Fitting a nanobody to the helical face of a bacterial toxin

The surface covered by the binder consisted of helices and a short stretch of strand near the target's N-terminus. It displayed a patch of isoleucine, leucine and valine side chains, bordered by polar and charged ones. The target was a toxin from Spirosomataceae, possibly a single domain of it, and the binder was a nanobody of 112 residues.

Target sequence: MYELRVTQSAIQDITEILIYTLLEFGENQSKKYENQIDEHIRSIGINPFIGHSRIDIPKECLALPFGGHVLVYKIENSTIFILRVLNQRMDFLNLF

Starting nanobody: EVQLVESGGGLVQAGGSLRLSCVASGIDFIRIPMAWYRQPPGNERDWVATIVFSLTFYADSVKGRFTVSRDNAKNTLYLQMNSLEPEDTATYYCWDEEHEIWGQGTLVTVSS

Folding the sequences together gives this model.
């Protein structure tokens, strides 16, 4: 139904998160977080409207929180673009 | 020095399968996001698949037919290609996302 694309920025975000988790908390925790990322991205692919708008992200974007992070994505022409995976504590107004 | 060497390309009939390999040297392979791209004759390089740790992402055109994987002990990235179509004819390149380095490519030709 929807094509899903993961942008280079989102890949970099995911890589940094998983490296940090691996180094700080070990392989078991890093693998758990991999699974959480996978589950939430798959859920967006099945129903992209499970995320919600936020005043601190662009109007065309949706946000889906998980763990200590937020998946930020948009839908264009039946394609879902996973744009960023941001720490929930960041000031999103200055990122966009 | 980082080097990527692809292999496993060749001529195959439509409906067939091939497994491509990309051997990496000079990197800490476990932590680096890796990708496959392909360049059909006379066209631009198109993204095929990406792997980040164990997470995999696929272009819609190959989803369900292609599987990216890696063997960290062998520093090798794989692309298993099933149910090949003539439109899959291309030179396939592996890509190191962190160091922004390409392999030399391996040619896959799918005949009807």
């Amino acid at each position: 139904m929807y094509e899903l694309r993961v942008t280079q920025s989102a890949i970099q975000d995911i890589t940094e998160i998983l490296i940090y988790t691996l180094l700080e908390f070990g392989e078991n925790q890093s693998k758990k977080y991999e699974n959480q990322i996978d589950e939430h991205i798959r859920s967006i692919g099945i129903n992209p409207f499970i995320g919600h708008s936020r005043i601190d992200i662009p109007k065309e974007c949706l946000a889906l929180p998980f763990g200590g992070h937020v998946l930020v994505y948009k839908i264009e022409n039946s394609t879902i673009f996973i744009l960023r995976v941001l720490n929930q504590r960041m000031d999103f107004l200055n990122l966009f | 020095e980082v080097q990527l060497v692809e292999s496993g390309g060749g001529l195959v009939q439509a409906g067939g399968s091939l497994r491509l390999s990309c051997v990496a040297s000079g990197i800490d392979f476990i932590r680096i996001p890796m990708a496959w791209y392909r360049q059909p004759p006379g066209n631009e390089r198109d993204w095929v698949a990406t792997i980040v740790f164990s997470l995999t992402f696929y272009a819609d055109s190959v989803k369900g037919r292609f599987t990216v994987s890696r063997d960290n002990a062998k520093n090798t990235l794989y692309l298993q290609m099933n149910s090949l179509e003539p439109e899959d004819t291309a030179t396939y390149y592996c890509w190191d996302e962190e160091h922004e380095i390409w392999g030399q490519g391996t040619l896959v030709t799918v005949s009807s």

Residues are numbered sequentially along each chain, not by an antibody convention. At the outset, the binder's CDR1 loop met the target's Ile11, Thr15 and Ile19, while CDR2 spread from the strand at Val6 across the helices to Glu34 and Ile41. In the binder's framework, Trp47 rested on the target's Arg5, and Asp60 lay against the like-charged Glu3.

Every structure and every shift in binding described here came from computation, not experiment. Each variant carried one edit, chosen by a script, and was compared with the incumbent, the best design up to that point.

The first edit was Ser54Lys, in CDR2. The serine had hydrogen-bonded to the target's Glu34 through both its backbone and its side chain. Predicted affinity fell. Lysine kept the backbone bond, but its side chain merely lay against Glu34, and the binder's Arg31 and Phe57 lost touch with the target's Ile19 and Ile41, respectively, though new contacts formed elsewhere. An opposite charge was apparently no substitute for a short, well-placed hydroxyl.

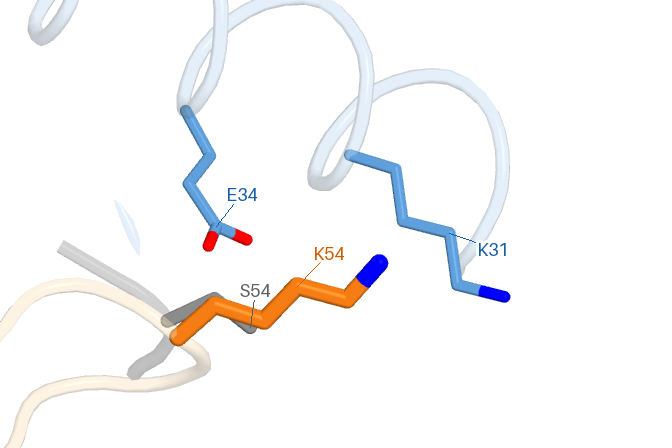
Ser54Lys beside the target's Lys31 and Glu34, with the old side chain in gray, the new one in orange and target residues in blue. These views use one predicted model apiece and draw its polar contacts as dashes; a bond that most other predictions lack is treated as absent in the text.

Phe57Leu replaced a CDR2 ring that had rested on the target's Val6 and Ile41. Predicted binding was greatly reduced, and the variant could not be placed on the target with confidence. Leucine is also hydrophobic, so the loss suggested that bridging strand and helix required the ring's reach or flat shape.

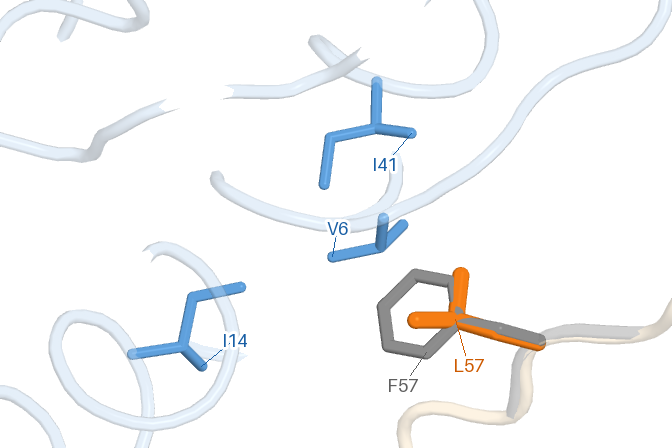
Phe57Leu with the target's Val6, Ile14 and Ile41.

Leu55Phe made the reverse exchange in the same loop, where the leucine had touched the target's Ile37 and Asp38. This variant scored far below the incumbent. No reliable model of the complex emerged, but a rigid ring may have been too bulky for the space against the helix.

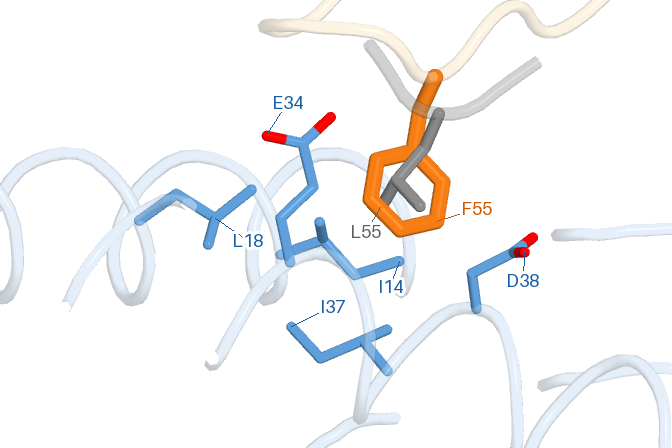
Leu55Phe near the target's Glu34, Ile37 and Asp38.

Phe53Leu altered a CDR2 residue that had covered the target's Leu18, Ile19 and Glu34. Predicted binding was essentially unchanged, and the starting design remained the incumbent. Leucine held both hydrophobic partners while giving up Glu34, whose backbone hydrogen bond passed from the binder's Ser54 to Leu55. In this setting, the smaller side chain seemed to cover enough of the patch.

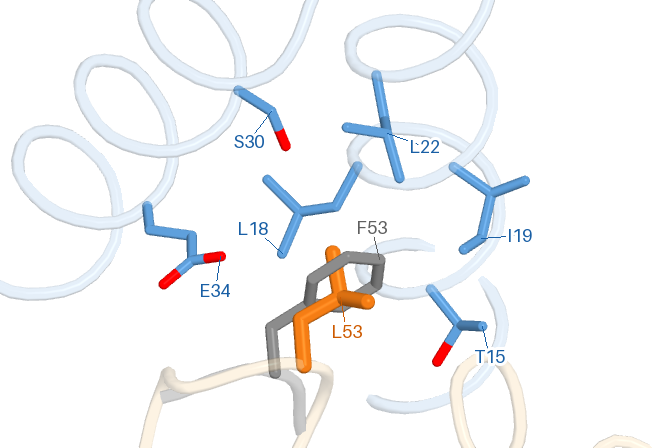
Phe53Leu facing the target's Leu18, Ile19 and Glu34.

Leu55Asn put an amide in place of the leucine that had lain on the target's Ile37 and Asp38. The edit was predicted to diminish binding sharply. Asparagine formed hydrogen bonds with the target's Asp38 and Arg42, but the nanobody sat in a different pose. The new bonds probably could not repay the loss of hydrophobic contact with Ile37.

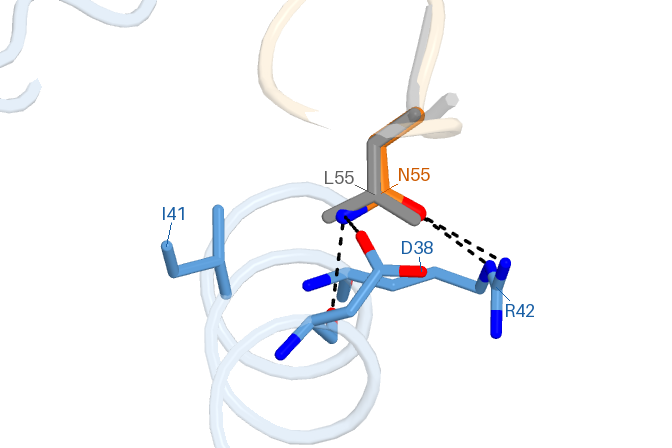
Leu55Asn with the target's Asp38, Ile41 and Arg42.

At the start of CDR2, Thr50Val exchanged a hydroxyl for a methyl group on a residue touching the target's Ile11. The variant scored about level with the incumbent and was not kept. Valine, nearly the same shape as threonine, made the same contact, which implied that the hydroxyl contributed little.

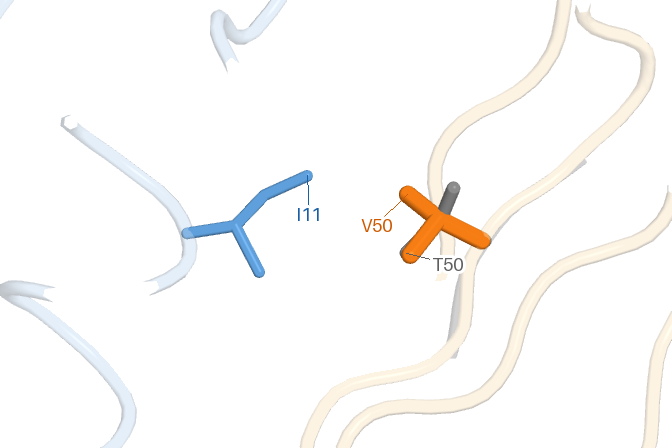
Thr50Val next to the target's Ile11.

In CDR1, Arg31Leu replaced a long, charged side chain that had leaned on the target's Ile19. Predicted affinity rose, and the variant became the incumbent. Leucine kept the Ile19 contact, and the binder's Phe57 now reached the target's Ile11 as well. Arginine had formed no salt bridge across the interface, so a purely hydrophobic residue plausibly served the same purpose without holding a charge against a nonpolar surface.

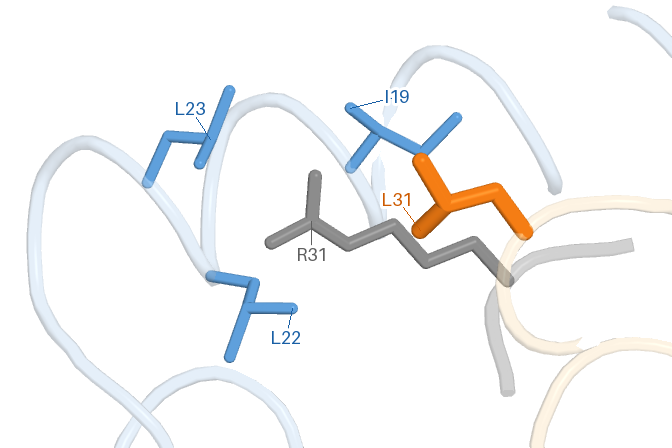
Arg31Leu alongside the target's Ile19, Leu22 and Leu23.

With Leu31 in place, Ser54Val was tried. In this incumbent, the serine was hydrogen-bonded to the target's Glu34 through its backbone. Predicted affinity fell steeply, and no dependable binding arrangement was found. Valine has no hydroxyl to offer this charged neighborhood, and its branching may have strained the loop as well.

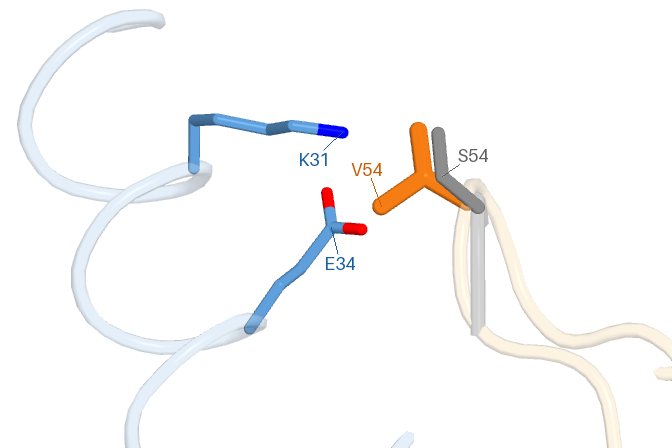
Ser54Val near the target's Lys31 and Glu34.

Pro33Ala opened the ring of a CDR1 proline that had sat on the target's Ile11 and Thr15. The variant scored well below the incumbent. Alanine only grazed Thr15, while the binder's Leu31 came away from Ile19 and Phe57 from Ile11. Proline probably supplied both a snug contact and a stiff backbone that helped seat the binder.

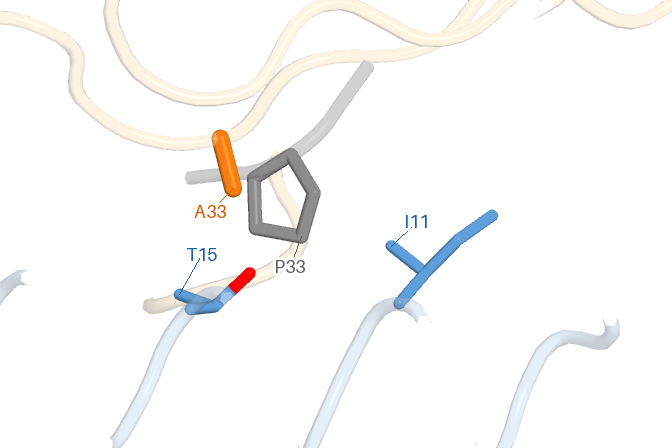
Pro33Ala opposite the target's Ile11 and Thr15.

Phe53Gly removed the side chain that, in this incumbent, lay over the target's Leu18 and Ile19. A large loss of binding was predicted. Glycine did little more than brush Glu34, and the binder's Val52 lost its contact with Ile11, although Leu31 picked up the target's Leu22. Leaving the hydrophobic pair without cover from this position was the likely cost.

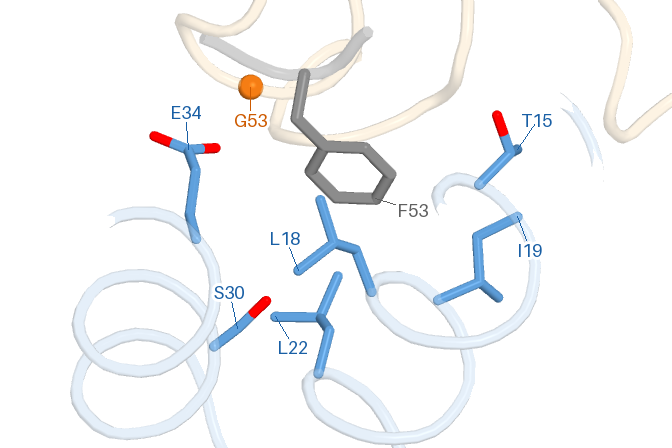
Phe53Gly with the target's Leu18, Ile19 and Glu34.

Phe53Tyr added a hydroxyl to that same ring over the target's Leu18 and Ile19. Predicted binding was severely reduced. Tyrosine kept Leu18, touched Glu34 and hydrogen-bonded to the target's Ser30, but it left Ile19. The binder's Pro33 and Val52 both lost Ile11, and Leu55 lost Ile37. Accommodating the hydroxyl seemed to disturb packing across the interface, a high price for one hydrogen bond.

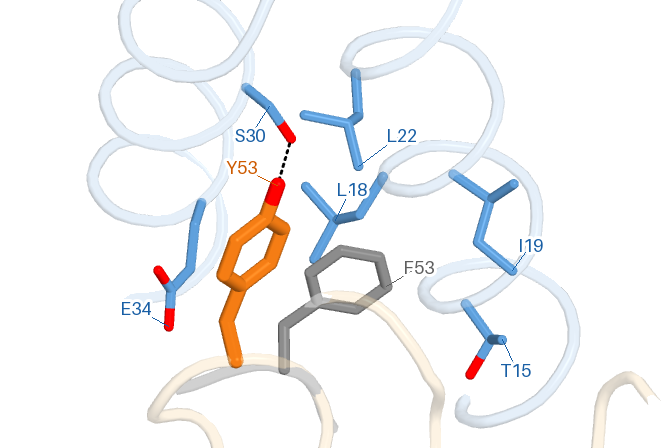
Phe53Tyr among the target's Leu18, Ile19, Ser30 and Glu34.

Leu55Ile moved the branch point of a side chain that by now touched the target's Glu34, Ile37 and Asp38. The edit was predicted to boost binding, and it joined Leu31 in a new incumbent. Isoleucine had the same three partners, so its own contacts did not explain the gain. Elsewhere, the binder's Val52 reached the target's Ile14, Phe57 traded Ile11 for Leu4, and Glu100 in CDR3 hydrogen-bonded to Gln8. Branching closer to the backbone may have settled the loop into a better fit.

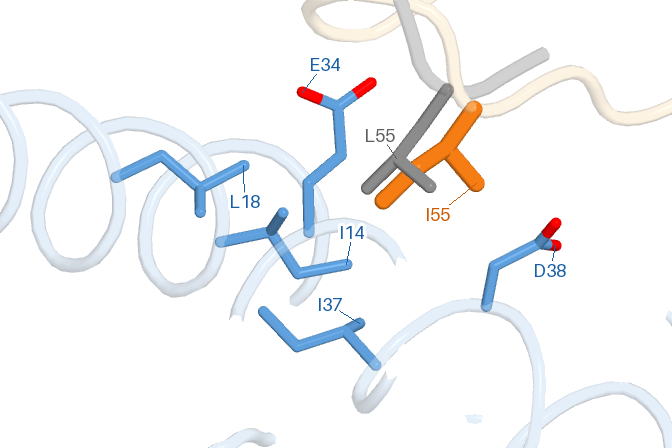
Leu55Ile against the target's Glu34, Ile37 and Asp38.

Ile55Asp then introduced a negative charge where the isoleucine had met the target's Glu34, Ile37 and Asp38. Predicted affinity dropped sharply, and the binder's placement became uncertain. Aspartate would have offered little to Ile37 and was probably repelled by the two acidic residues.

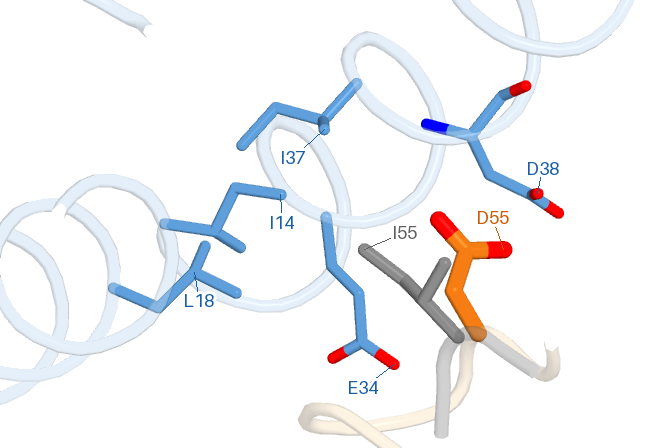
Ile55Asp near the target's Glu34, Ile37 and Asp38.

Phe53Leu was tried again, now in a binder carrying Leu31 and Ile55, with the ring lying on the target's Leu18 and Ile19. This time the variant scored far below the incumbent. Leucine touched Leu18 and Glu34 but missed Ile19. The binder's Pro33 and Val52 lost Ile11 and Trp47 lost Arg5, although Phe57 gained Ile11 and Asp60 formed a salt bridge with Arg5. The two retained edits had perhaps produced a fit more dependent on the full ring. A substitution that was neutral in one background was not safe in another.

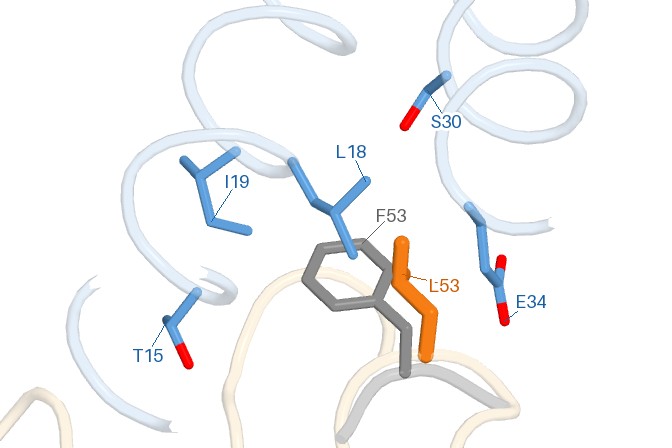
Phe53Leu with the target's Leu18, Ile19 and Glu34.

Thr50Tyr placed a large aromatic residue where the threonine had touched the target's Ile11. Predicted binding was reduced. Tyrosine still contacted Ile11, now joined by the binder's Phe57, but the hydrogen bond from Glu100 to the target's Gln8 disappeared. Since valine had been tolerated, the extra bulk was the likely problem.

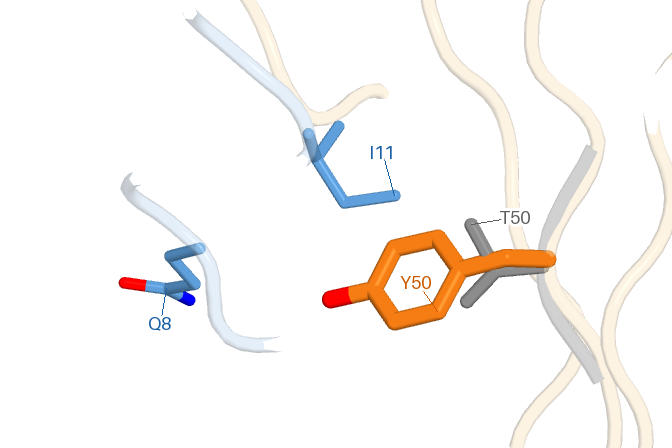
Thr50Tyr beside the target's Gln8 and Ile11.

Pro33Tyr brought the same side chain into CDR1, replacing a proline that in this incumbent rested on the target's Ile11. The edit was predicted to diminish binding greatly, and it yielded no trustworthy pose. Together with the alanine result, this suggested that the site depended on proline's particular size and rigidity.

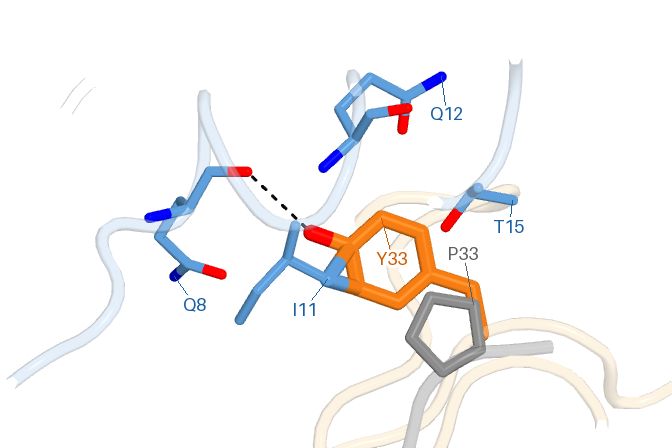
Pro33Tyr near the target's Gln8, Ile11, Gln12 and Thr15.

Val52Ile lengthened by one carbon a CDR2 side chain nestled among the target's Ile11, Ile14 and Thr15. Predicted affinity held about steady, and the incumbent stayed. Isoleucine touched the same three residues, so there appeared to be room for the extra carbon but nothing new for it to reach.

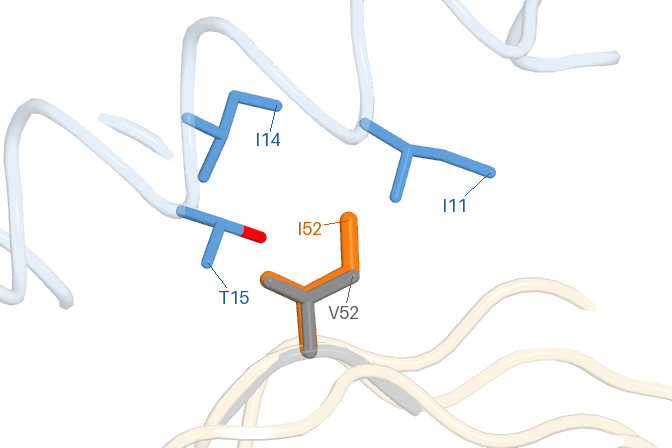
Val52Ile among the target's Ile11, Ile14 and Thr15.

Ser54Pro replaced a serine that now hydrogen-bonded to the target's Lys31 and Glu34, with a backbone bond to Glu34 as well. Predicted binding was much reduced. The nanobody adopted another pose, in which the proline lay against the target's Leu22 and Glu27. Proline has neither a hydroxyl nor a backbone NH, so the original anchorage was probably unavailable to it.

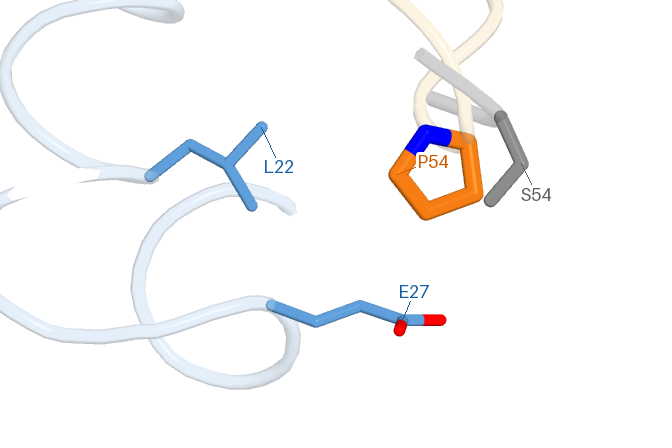
Ser54Pro with the target's Leu22 and Glu27.

Phe57Val shortened the side chain that spanned the target's Leu4, Val6 and Ile41. The variant scored far below the incumbent, and its position on the target could not be established. Like leucine before it, valine was presumably too small to join the strand to the helix.

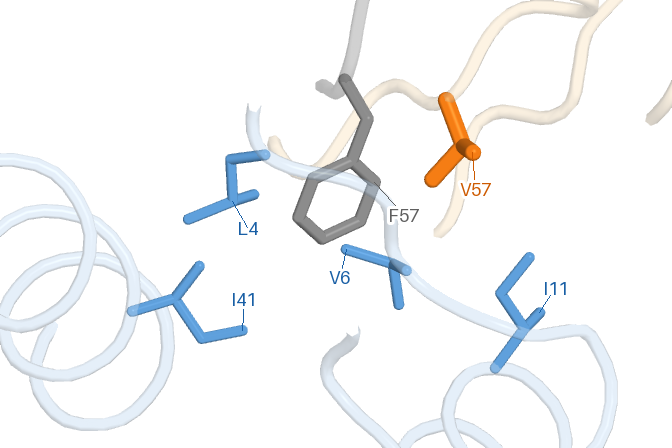
Phe57Val near the target's Leu4, Val6, Ile11 and Ile41.

The best design overall therefore carried Arg31Leu and Leu55Ile. Its predicted binding was greatly improved over that of the starting nanobody, and its interface was modelled with confidence.

Final nanobody: EVQLVESGGGLVQAGGSLRLSCVASGIDFILIPMAWYRQPPGNERDWVATIVFSITFYADSVKGRFTVSRDNAKNTLYLQMNSLEPEDTATYYCWDEEHEIWGQGTLVTVSS

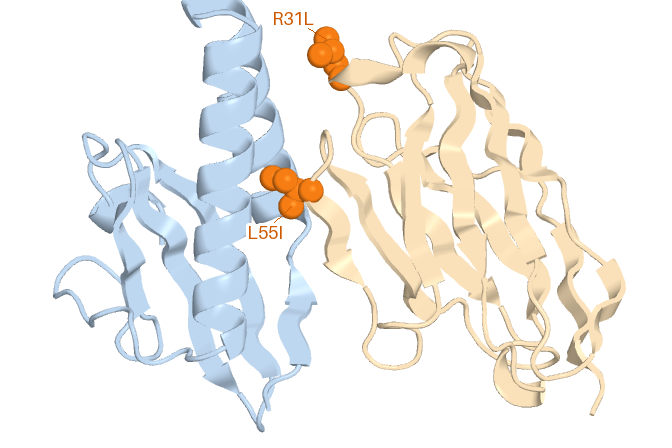
The whole final complex, with the target in pale blue, the binder in pale orange and the side chains of Leu31 and Ile55 as orange spheres.

For this target, the predictions favored closely sized hydrophobic side chains, with CDR2 carrying most of the interface. They favored phenylalanine at binder position 53, over the target's Leu18 and Ile19, and at 57, across Leu4, Val6 and Ile41. Position 55 did best with a medium-sized aliphatic residue against the target's Ile37, isoleucine more so than leucine. In CDR1, leucine was preferred to arginine at 31, beside the target's Ile19, and proline was preferred at 33, on Ile11. There was some latitude around Ile11, where binder position 50 accepted threonine or valine and 52 accepted valine or isoleucine.

The main polar anchor was the binder's Ser54, whose small size, hydroxyl and free backbone NH suited the target's Lys31 and Glu34. The contacts made by the binder's Trp47, Asp60 and Glu100 were never tested by editing those residues.

The predictions argued against shrinking either phenylalanine, adding a hydroxyl at 53, replacing Pro33 or Ser54, or placing a large ring at 50 or 55. Polar and acidic residues at 55 were also disfavored. In these models, a new hydrogen bond or salt bridge did not make up for lost hydrophobic packing.